# Mutational analysis of a minibinder for a cupin domain-containing protein

The target is a bacterial cupin domain-containing protein, possibly represented here by one domain.

Target sequence: MKKAVIFLCLLAGTLAAQEARVTPLLSKDLPDLPGKEGRMIIVNYPPGGSTAVHRHNADVFVYVMEGSVVMQVKGGKQMTLTAGQSFYEAPGDIHLVSKNASTTAPAKFVVFFVTDKGAPISTPVK

Starting binder sequence: GSSGEKLFRAFLSFLKDLLKQNPDDKEPAFPVFHAVLKFYYEVQGLEISDEEIREAFEEFVKENLS

This is the structural model for those sequences.
Amino acid sequence: MKKAVIFLCLLAGTLAAQEARVTPLLSKDLPDLPGKEGRMIIVNYPPGGSTAVHRHNADVFVYVMEGSVVMQVKGGKQMTLTAGQSFYEAPGDIHLVSKNASTTAPAKFVVFFVTDKGAPISTPVK
Amino acid sequence: GSSGEKLFRAFLSFLKDLLKQNPDDKEPAFPVFHAVLKFYYEVQGLEISDEEIREAFEEFVKENLS
């Protein structure tokens, strides 16, 4: 093998382990809000995990169940949230930062969305 | 009434369905209830304590899961 450095870069580059694990819990129409659906998911971040910059066309409610996460919408204050704390995003907000605050411990949070029926939960921001 | 009241009522109905679907999925129910109720109070310029939120959740569960 030419390069032991290549092996170390591959180990350091296991960014696939940085990706969120998303577990859907329930998705259904909201009769009291015609044209809307509710969606609830659990997100587990591995140590150092993050989500790319994105936009929601939804009301988004976040509660941190375990660990710590850093959250920021564009134009807003960056916040570090620990277990028991919550975070809200309005429709059209750009989510600039969503990441595990720790490089050594996982984080877990629940998310509830109110979206238009059939709309994507998020769209990338260029 | 207001659009905030409709959103909160829709959320409570959604949460009833979650709790009925799988009793073992109760753990995420309080977290989401906390986030939504706190937001509902805050947009009205009102405050609610963590203890008051927990009491409201326990009453909600009692009324809907008997």
């Amino acid at each position: 093998m030419k390069k032991a450095v290549i092996f170390l870069c591959l180990l350091a580059g296991t960014l696939a382990a940085q990706e969120a694990r998303v577990t859907p819990l329930l998705s259904k129409d909201l009769p009291d809000l015609p044209g809307k659906e509710g969606r609830m998911i659990i997100v587990n971040y591995p140590p150092g995990g993050s989500t790319a910059v994105h936009r929601h066309n939804a009301d988004v409610f976040v509660y941190v169940m375990e660990g710590s996460v850093v959250m920021q919408v564009k134009g807003g204050k960056q916040m570090t949230l620990t277990a028991g704390q919550s975070f809200y995003e309005a429709p059209g907000d750009i989510h600039l930062v969503s990441k595990n605050a720790s490089t050594t411990a996982p984080a877990k949070f629940v998310v509830f969305f109110v979206t238009d029926k059939g709309a994507p939960i998020s769209t990338p921001v260029k | 009434g207001s659009s905030g009241e409709k959103l909160f009522r829709a959320f409570l109905s959604f949460l009833k369905d979650l709790l009925k679907q799988n009793p073992d999925d109760k753990e995420p129910a309080f977290p989401v209830f906390h986030a939504v109720l706190k937001f509902y109070y805050e947009v009205q310029g009102l405050e609610i304590s963590d203890e008051e939120i927990r009491e409201a959740f326990e009453e909600f569960v009692k009324e809907n899961l008997s």

All structures and binding outcomes described here are computational predictions, and none comes from an assay.

## 1. E27D + V32A

The first step evaluates E27D + V32A, and the resulting binder is predicted to be tighter than the starting design. Both positions lie in the binder's second helix. D27, like E27, only grazes target M65, and it also brushes target K108. V32 rests against target M40, V110 and F112, whereas the smaller A32 keeps only M40. Binder L18 gains contact with target L25. Less bulk may let the binder settle differently on the target's strands, although this step cannot separate the two mutations. Both are carried forward.

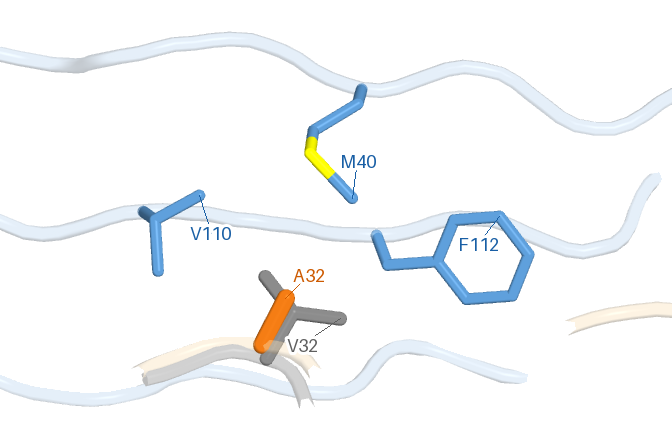
V32A beside target M40, V110 and F112, with the old side chain gray, the new one orange and target residues blue. Each close-up shows one of several predicted models, with close polar atoms joined by dashes; only those that persist from model to model count as bonds in the text.

## 2. L15K

Upon L15K, the complex is predicted to form far less readily than with the best design so far, and no reliable binding mode emerges. Binder L15, in the first helix, makes only marginal contact with target M40. A charge may be costly beside this nonpolar patch, or the leucine may support the binder's own fold. The mutation is discarded.

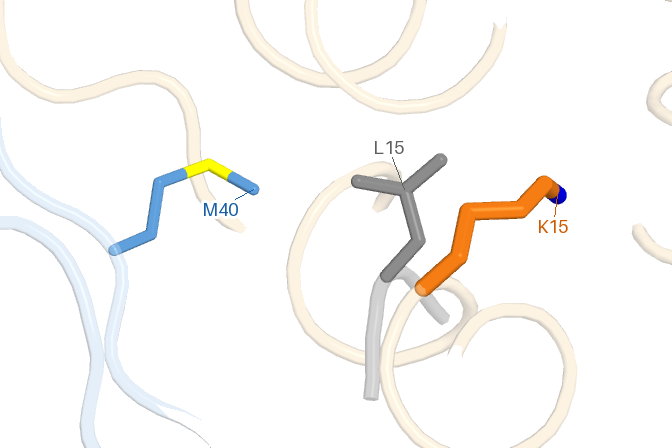
L15K near target M40.

## 3. F11L

If F11L is made, the binder is expected to bind the target worse. In the first helix, leucine still meets target F112, as phenylalanine does. Elsewhere, binder F30 and P31 gain contact with target Y63 and V110, respectively, while binder L18, P28 and A32 lose it with target L25, I42 and M40. The aromatic ring probably fills this site better and helps seat both helices. F11 is retained.

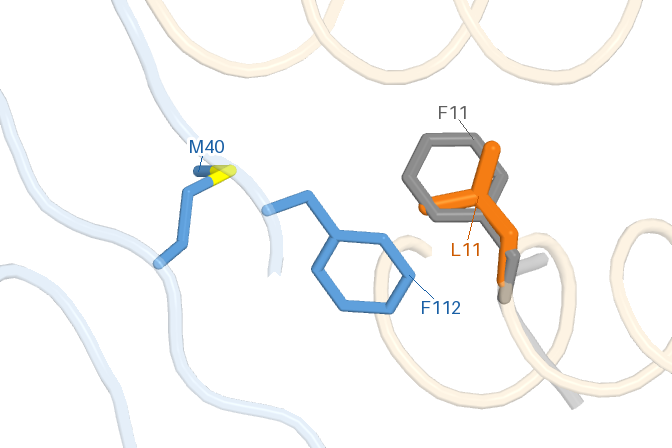
F11L with target M40 and F112.

## 4. A32V

This step tests the reversion A32V, and the resulting binder is predicted to be looser than the best design so far. Valine recovers its contacts with target V110 and F112, but binder L18 loses target L25. Because D27 stays in place, the comparison isolates position 32 and favors alanine. The branched valine may hold the binder slightly off the surface despite touching more of it locally. A32 is kept.

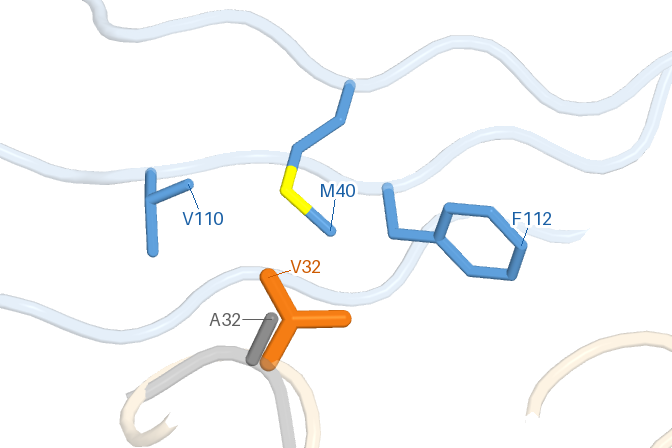
A32V against target M40, V110 and F112.

## 5. A10E + L18V

Upon A10E + L18V, both in the first helix, the complex is predicted to form less readily. E10 keeps the alanine's contacts with target L30 and L33, reaches target P31 and D32, and hydrogen-bonds to the D32 backbone. However, it also places a negative charge near that aspartate. V18 retains target L26 and M40 but loses L25.

Binder P31 gains target V110, while binder L7, D17 and P28 lose packing with target F61, K28 and I42, respectively. Charge repulsion, the shorter side chain at 18, or both could be responsible. Neither mutation is kept.

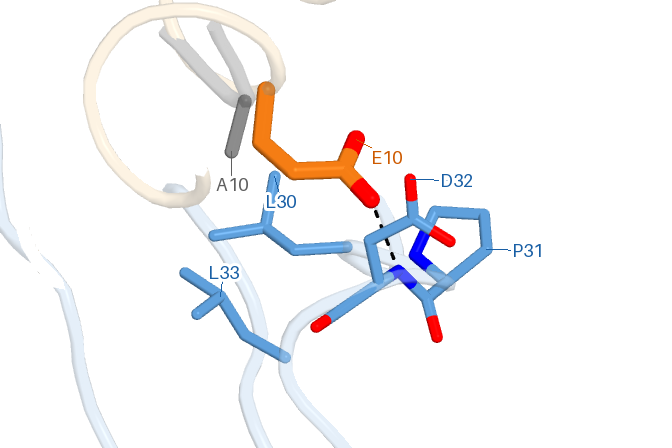
A10E beside target L30, P31, D32 and L33.

## 6. P28A

If P28A is made, the binder is expected to bind better. Binder P28, in the second helix, lies against target L25, I42 and V110. Alanine touches these, and target M40, only lightly. The thinner contacts do not explain the gain, but removing the rigid proline ring may relieve crowding or let the helix relax. P28A joins E27D + V32A in the best design so far.

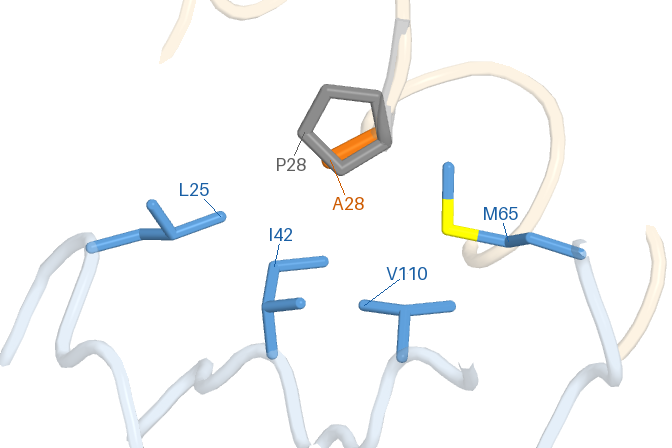
P28A among target L25, I42, M65 and V110.

## 7. F30Y

With F30Y under evaluation, the binder is predicted to be about as tight as the best design so far. Either ring at this second-helix position only skims target Y63, and the added hydroxyl finds no evident partner. The change appears neutral, and F30 stays.

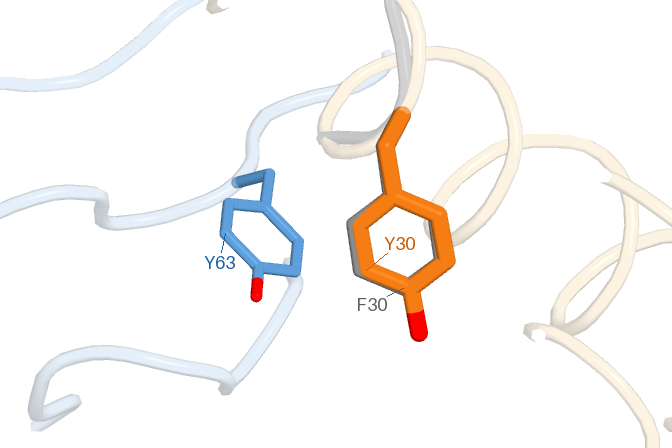
F30Y next to target Y63.

## 8. F11Y + F39I

Upon F11Y + F39I, the complex is predicted to form far less readily, and the binder cannot be placed with confidence. Before mutation, binder F11 contacts target F112, and binder F39, in the second helix, lies against target F61 and Y88. Tyrosine brings a hydroxyl into a nonpolar contact, while isoleucine replaces a flat ring with a shorter, branched side chain. Either could disrupt the aromatic packing, and both are dropped.

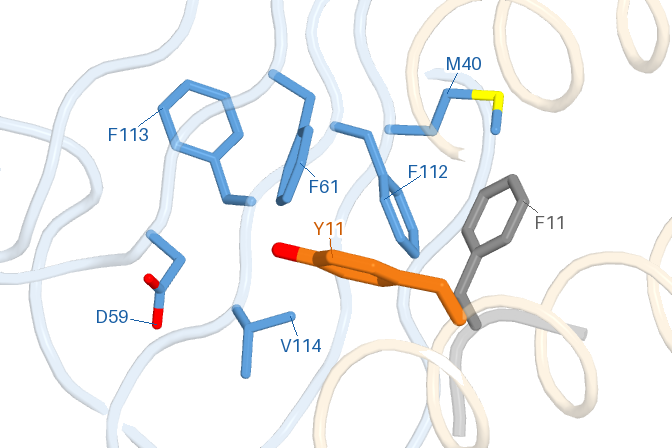
F11Y near target M40, F61, F112 and V114.

## 9. K6R

If K6R is made, the binder is expected to bind about equally well. Binder K6, in the first helix, just reaches target L33. Arginine preserves the charge and adds only a glancing contact with target D32, consistent with a peripheral position. K6 is retained.

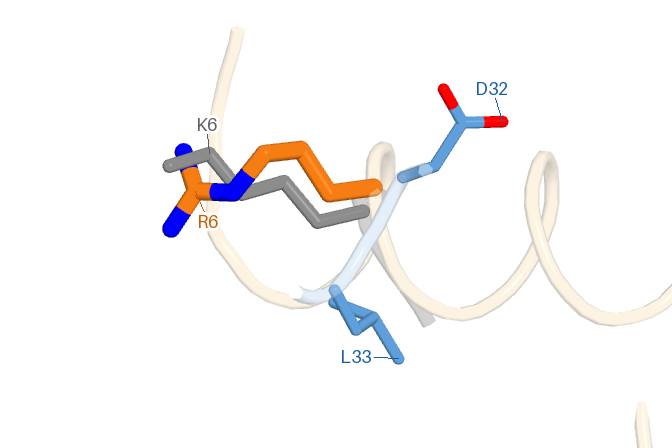
K6R near target D32 and L33.

## 10. Q21L + F39L

Here Q21L + F39L is evaluated, and the resulting binder is predicted to be far looser, with no dependable placement on the target. Binder Q21, in the first helix, hydrogen-bonds to the backbone of target L25, which a leucine side chain cannot do. F39L removes the ring that meets target F61 and Y88. The two losses cannot be weighed separately, and neither mutation is carried forward.

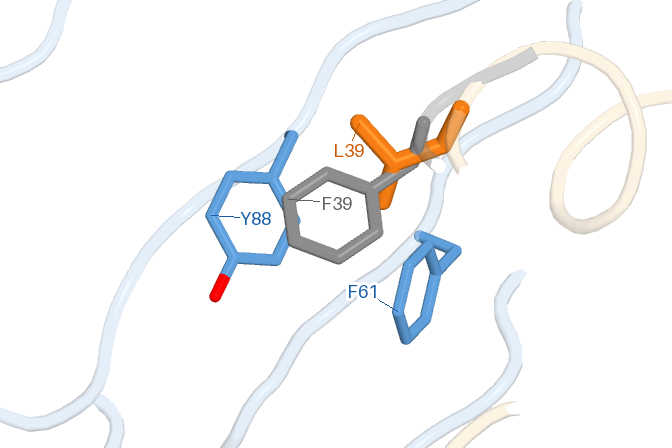
F39L with target F61 and Y88.

## 11. P31H + F39L

Upon P31H + F39L, the complex is predicted to form far less readily, and its arrangement is uncertain. Binder P31, in the second helix, sits against target Y63, M65 and V110, where a larger, polar histidine may not fit. Target F61 and Y88 again lose their aromatic partner. Every variant lacking F39 fares very poorly, which suggests that the ring matters, but each also carries another mutation. The pair is discarded.

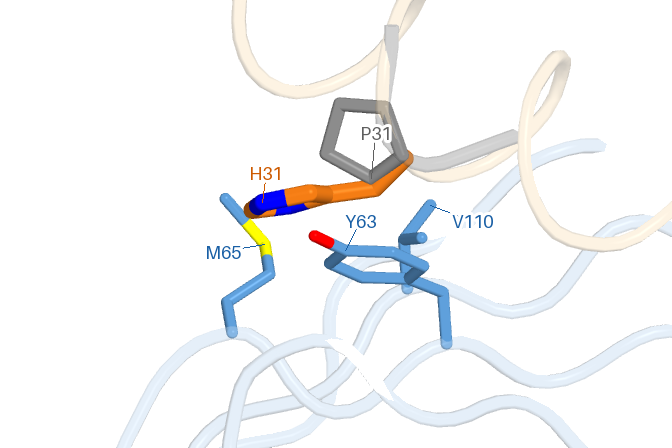
P31H with target Y63, M65 and V110, with the variant laid onto the earlier design's pose.

## 12. F11H

If F11H is made, the binder is expected to bind far worse, and no convincing complex is obtained. Histidine offers target F112 a ring, but a smaller and more polar one. Given the milder loss with leucine, position 11 appears to need hydrophobicity first and the shape of phenylalanine second. The result with tyrosine fits this reading, though that mutation is not tested alone. F11 stays.

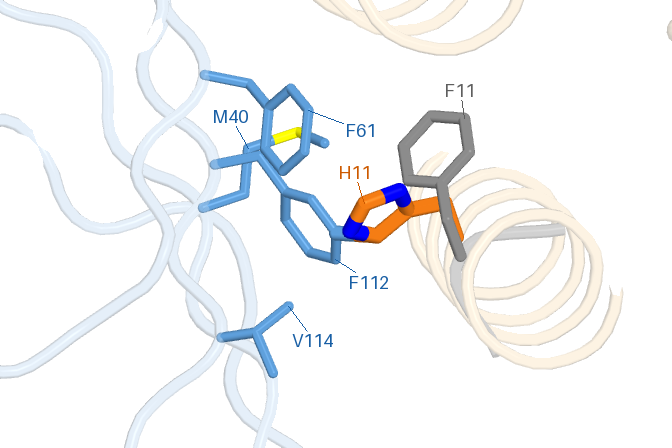
F11H among target M40, F61, F112 and V114.

## 13. A35M

This step examines A35M, and the resulting binder is predicted to be looser than the best design so far. Binder A35, in the second helix, contacts target F61. Methionine extends to target V62, Y63, V110 and F112 as well, but binder L7 loses target F61 and binder L18 loses target M40. As with valine at 32, added bulk on the second helix seems to cost contacts on the first. A35 is retained.

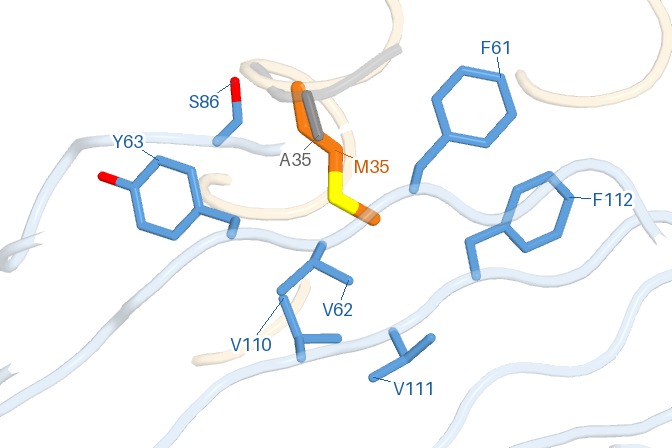
A35M against target F61, V62, Y63, V110 and F112.

## 14. H34N

Upon H34N, the complex is predicted to form less readily. Both side chains at this second-helix position contact target Y63, so the contacts alone do not account for the loss. A histidine ring may offer the tyrosine a better surface than a small amide does. H34 is kept.

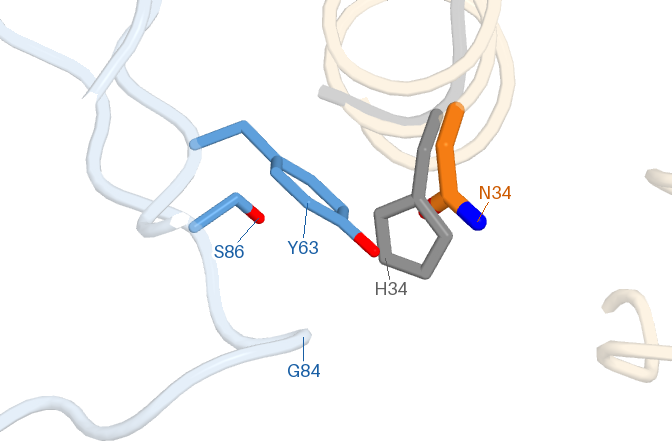
H34N near target Y63, G84 and S86.

## 15. F14L + L18I

If F14L + L18I is made, the binder is expected to bind far worse, without a well-defined position on the target. Binder F14 fills a broad site formed by target L26, K28, L30, G38, R39, M40 and F112. One helical turn away, binder L18 meets target L25, L26 and M40. Leucine may underfill the F14 site, and isoleucine branches closer to the backbone, which could disturb the adjacent packing. Their effects are not separated, and both are dropped.

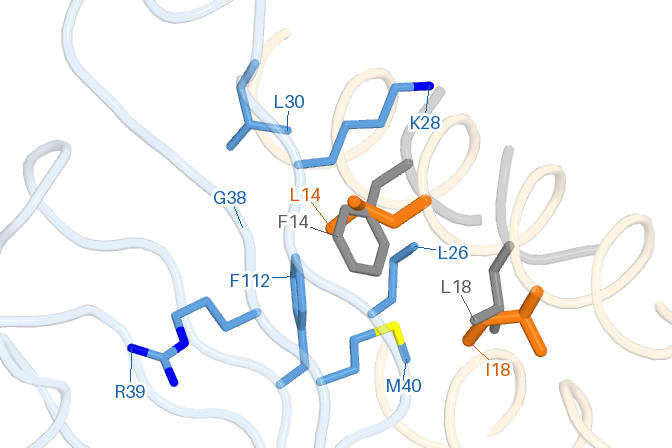
F14L + L18I with target L26, K28, L30, M40 and F112.

## 16. P31G

With P31G under evaluation, the binder is predicted to be tighter than the best design so far. Glycine gives up the proline's contact with target M65 and only grazes target Y63 and V110. In exchange, binder D25, in a loop, gains target L25, while binder A28 and F30 settle against target V110 and Y63, respectively. Although glycine usually destabilizes helices, removing the side chain here seems to let its neighbors approach the target. This would also fit the poor result with histidine, tested only alongside F39L. P31G is carried forward.

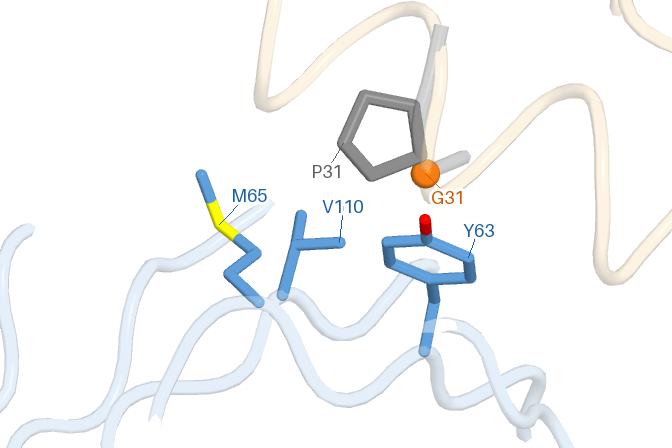
P31G beside target Y63, M65 and V110.

## 17. S13R

Upon S13R, the complex is predicted to form about as readily as before. Binder S13, in the first helix, has no persistent target contact, whereas arginine forms a salt bridge with D32 in a target loop. Such an ion pair may gain little once the costs of shedding water and ordering a long side chain are paid. The mutation is not kept.

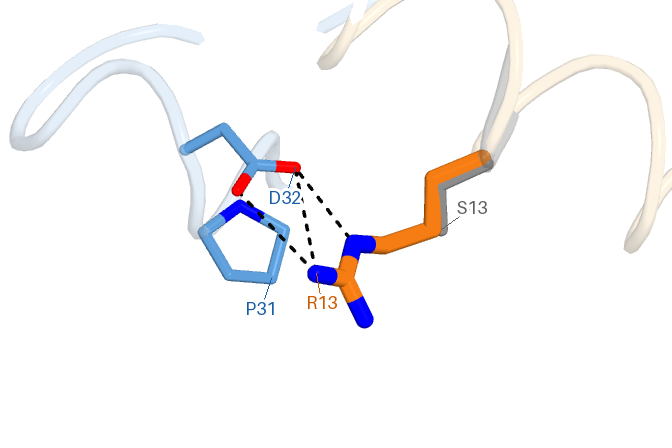
S13R near target P31 and D32.

## Final design and target preferences

The best design overall carries E27D + P28A + P31G + V32A. It is predicted to bind far better than the starting design, and its interface is modelled with confidence.

Final binder sequence: GSSGEKLFRAFLSFLKDLLKQNPDDKDAAFGAFHAVLKFYYEVQGLEISDEEIREAFEEFVKENLS

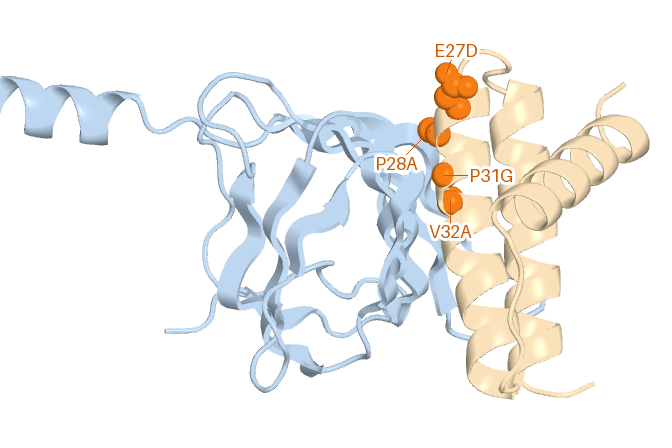
The final complex, with the target pale blue, the binder pale orange and side chains that differ from the start as orange spheres.

The predictions favor large hydrophobic side chains on the binder's first helix. F11 meets target F112, F14 fills the site between target L26, L30, M40 and F112, and L18 covers target L25, L26 and M40. The evidence is direct for F11 and rests on paired mutations for F14 and L18. Alongside them, binder A10 contacts target L30 and L33, and binder D17 forms a salt bridge with target K28.

On the second helix, the predictions favor small residues facing the target's strands: alanine at 28, 32 and 35, and glycine at 31. Larger residues flank this low surface. Binder F30 and H34 meet target Y63, with H34 also hydrogen-bonding to target S86. Binder V36 and F39 rest on target F61, with F39 also reaching target Y88.

The predictions disfavor added bulk at binder positions 32 and 35, leucine or a polar ring at 11, lysine at 15 and asparagine at 34. Less certainly, they argue against replacing F39 or placing an acidic residue near target D32. Arginine at 6 or 13 offers no clear benefit. Overall, this target appears to favor aromatic anchors around a closely seated helix over side chains that simply add contacts.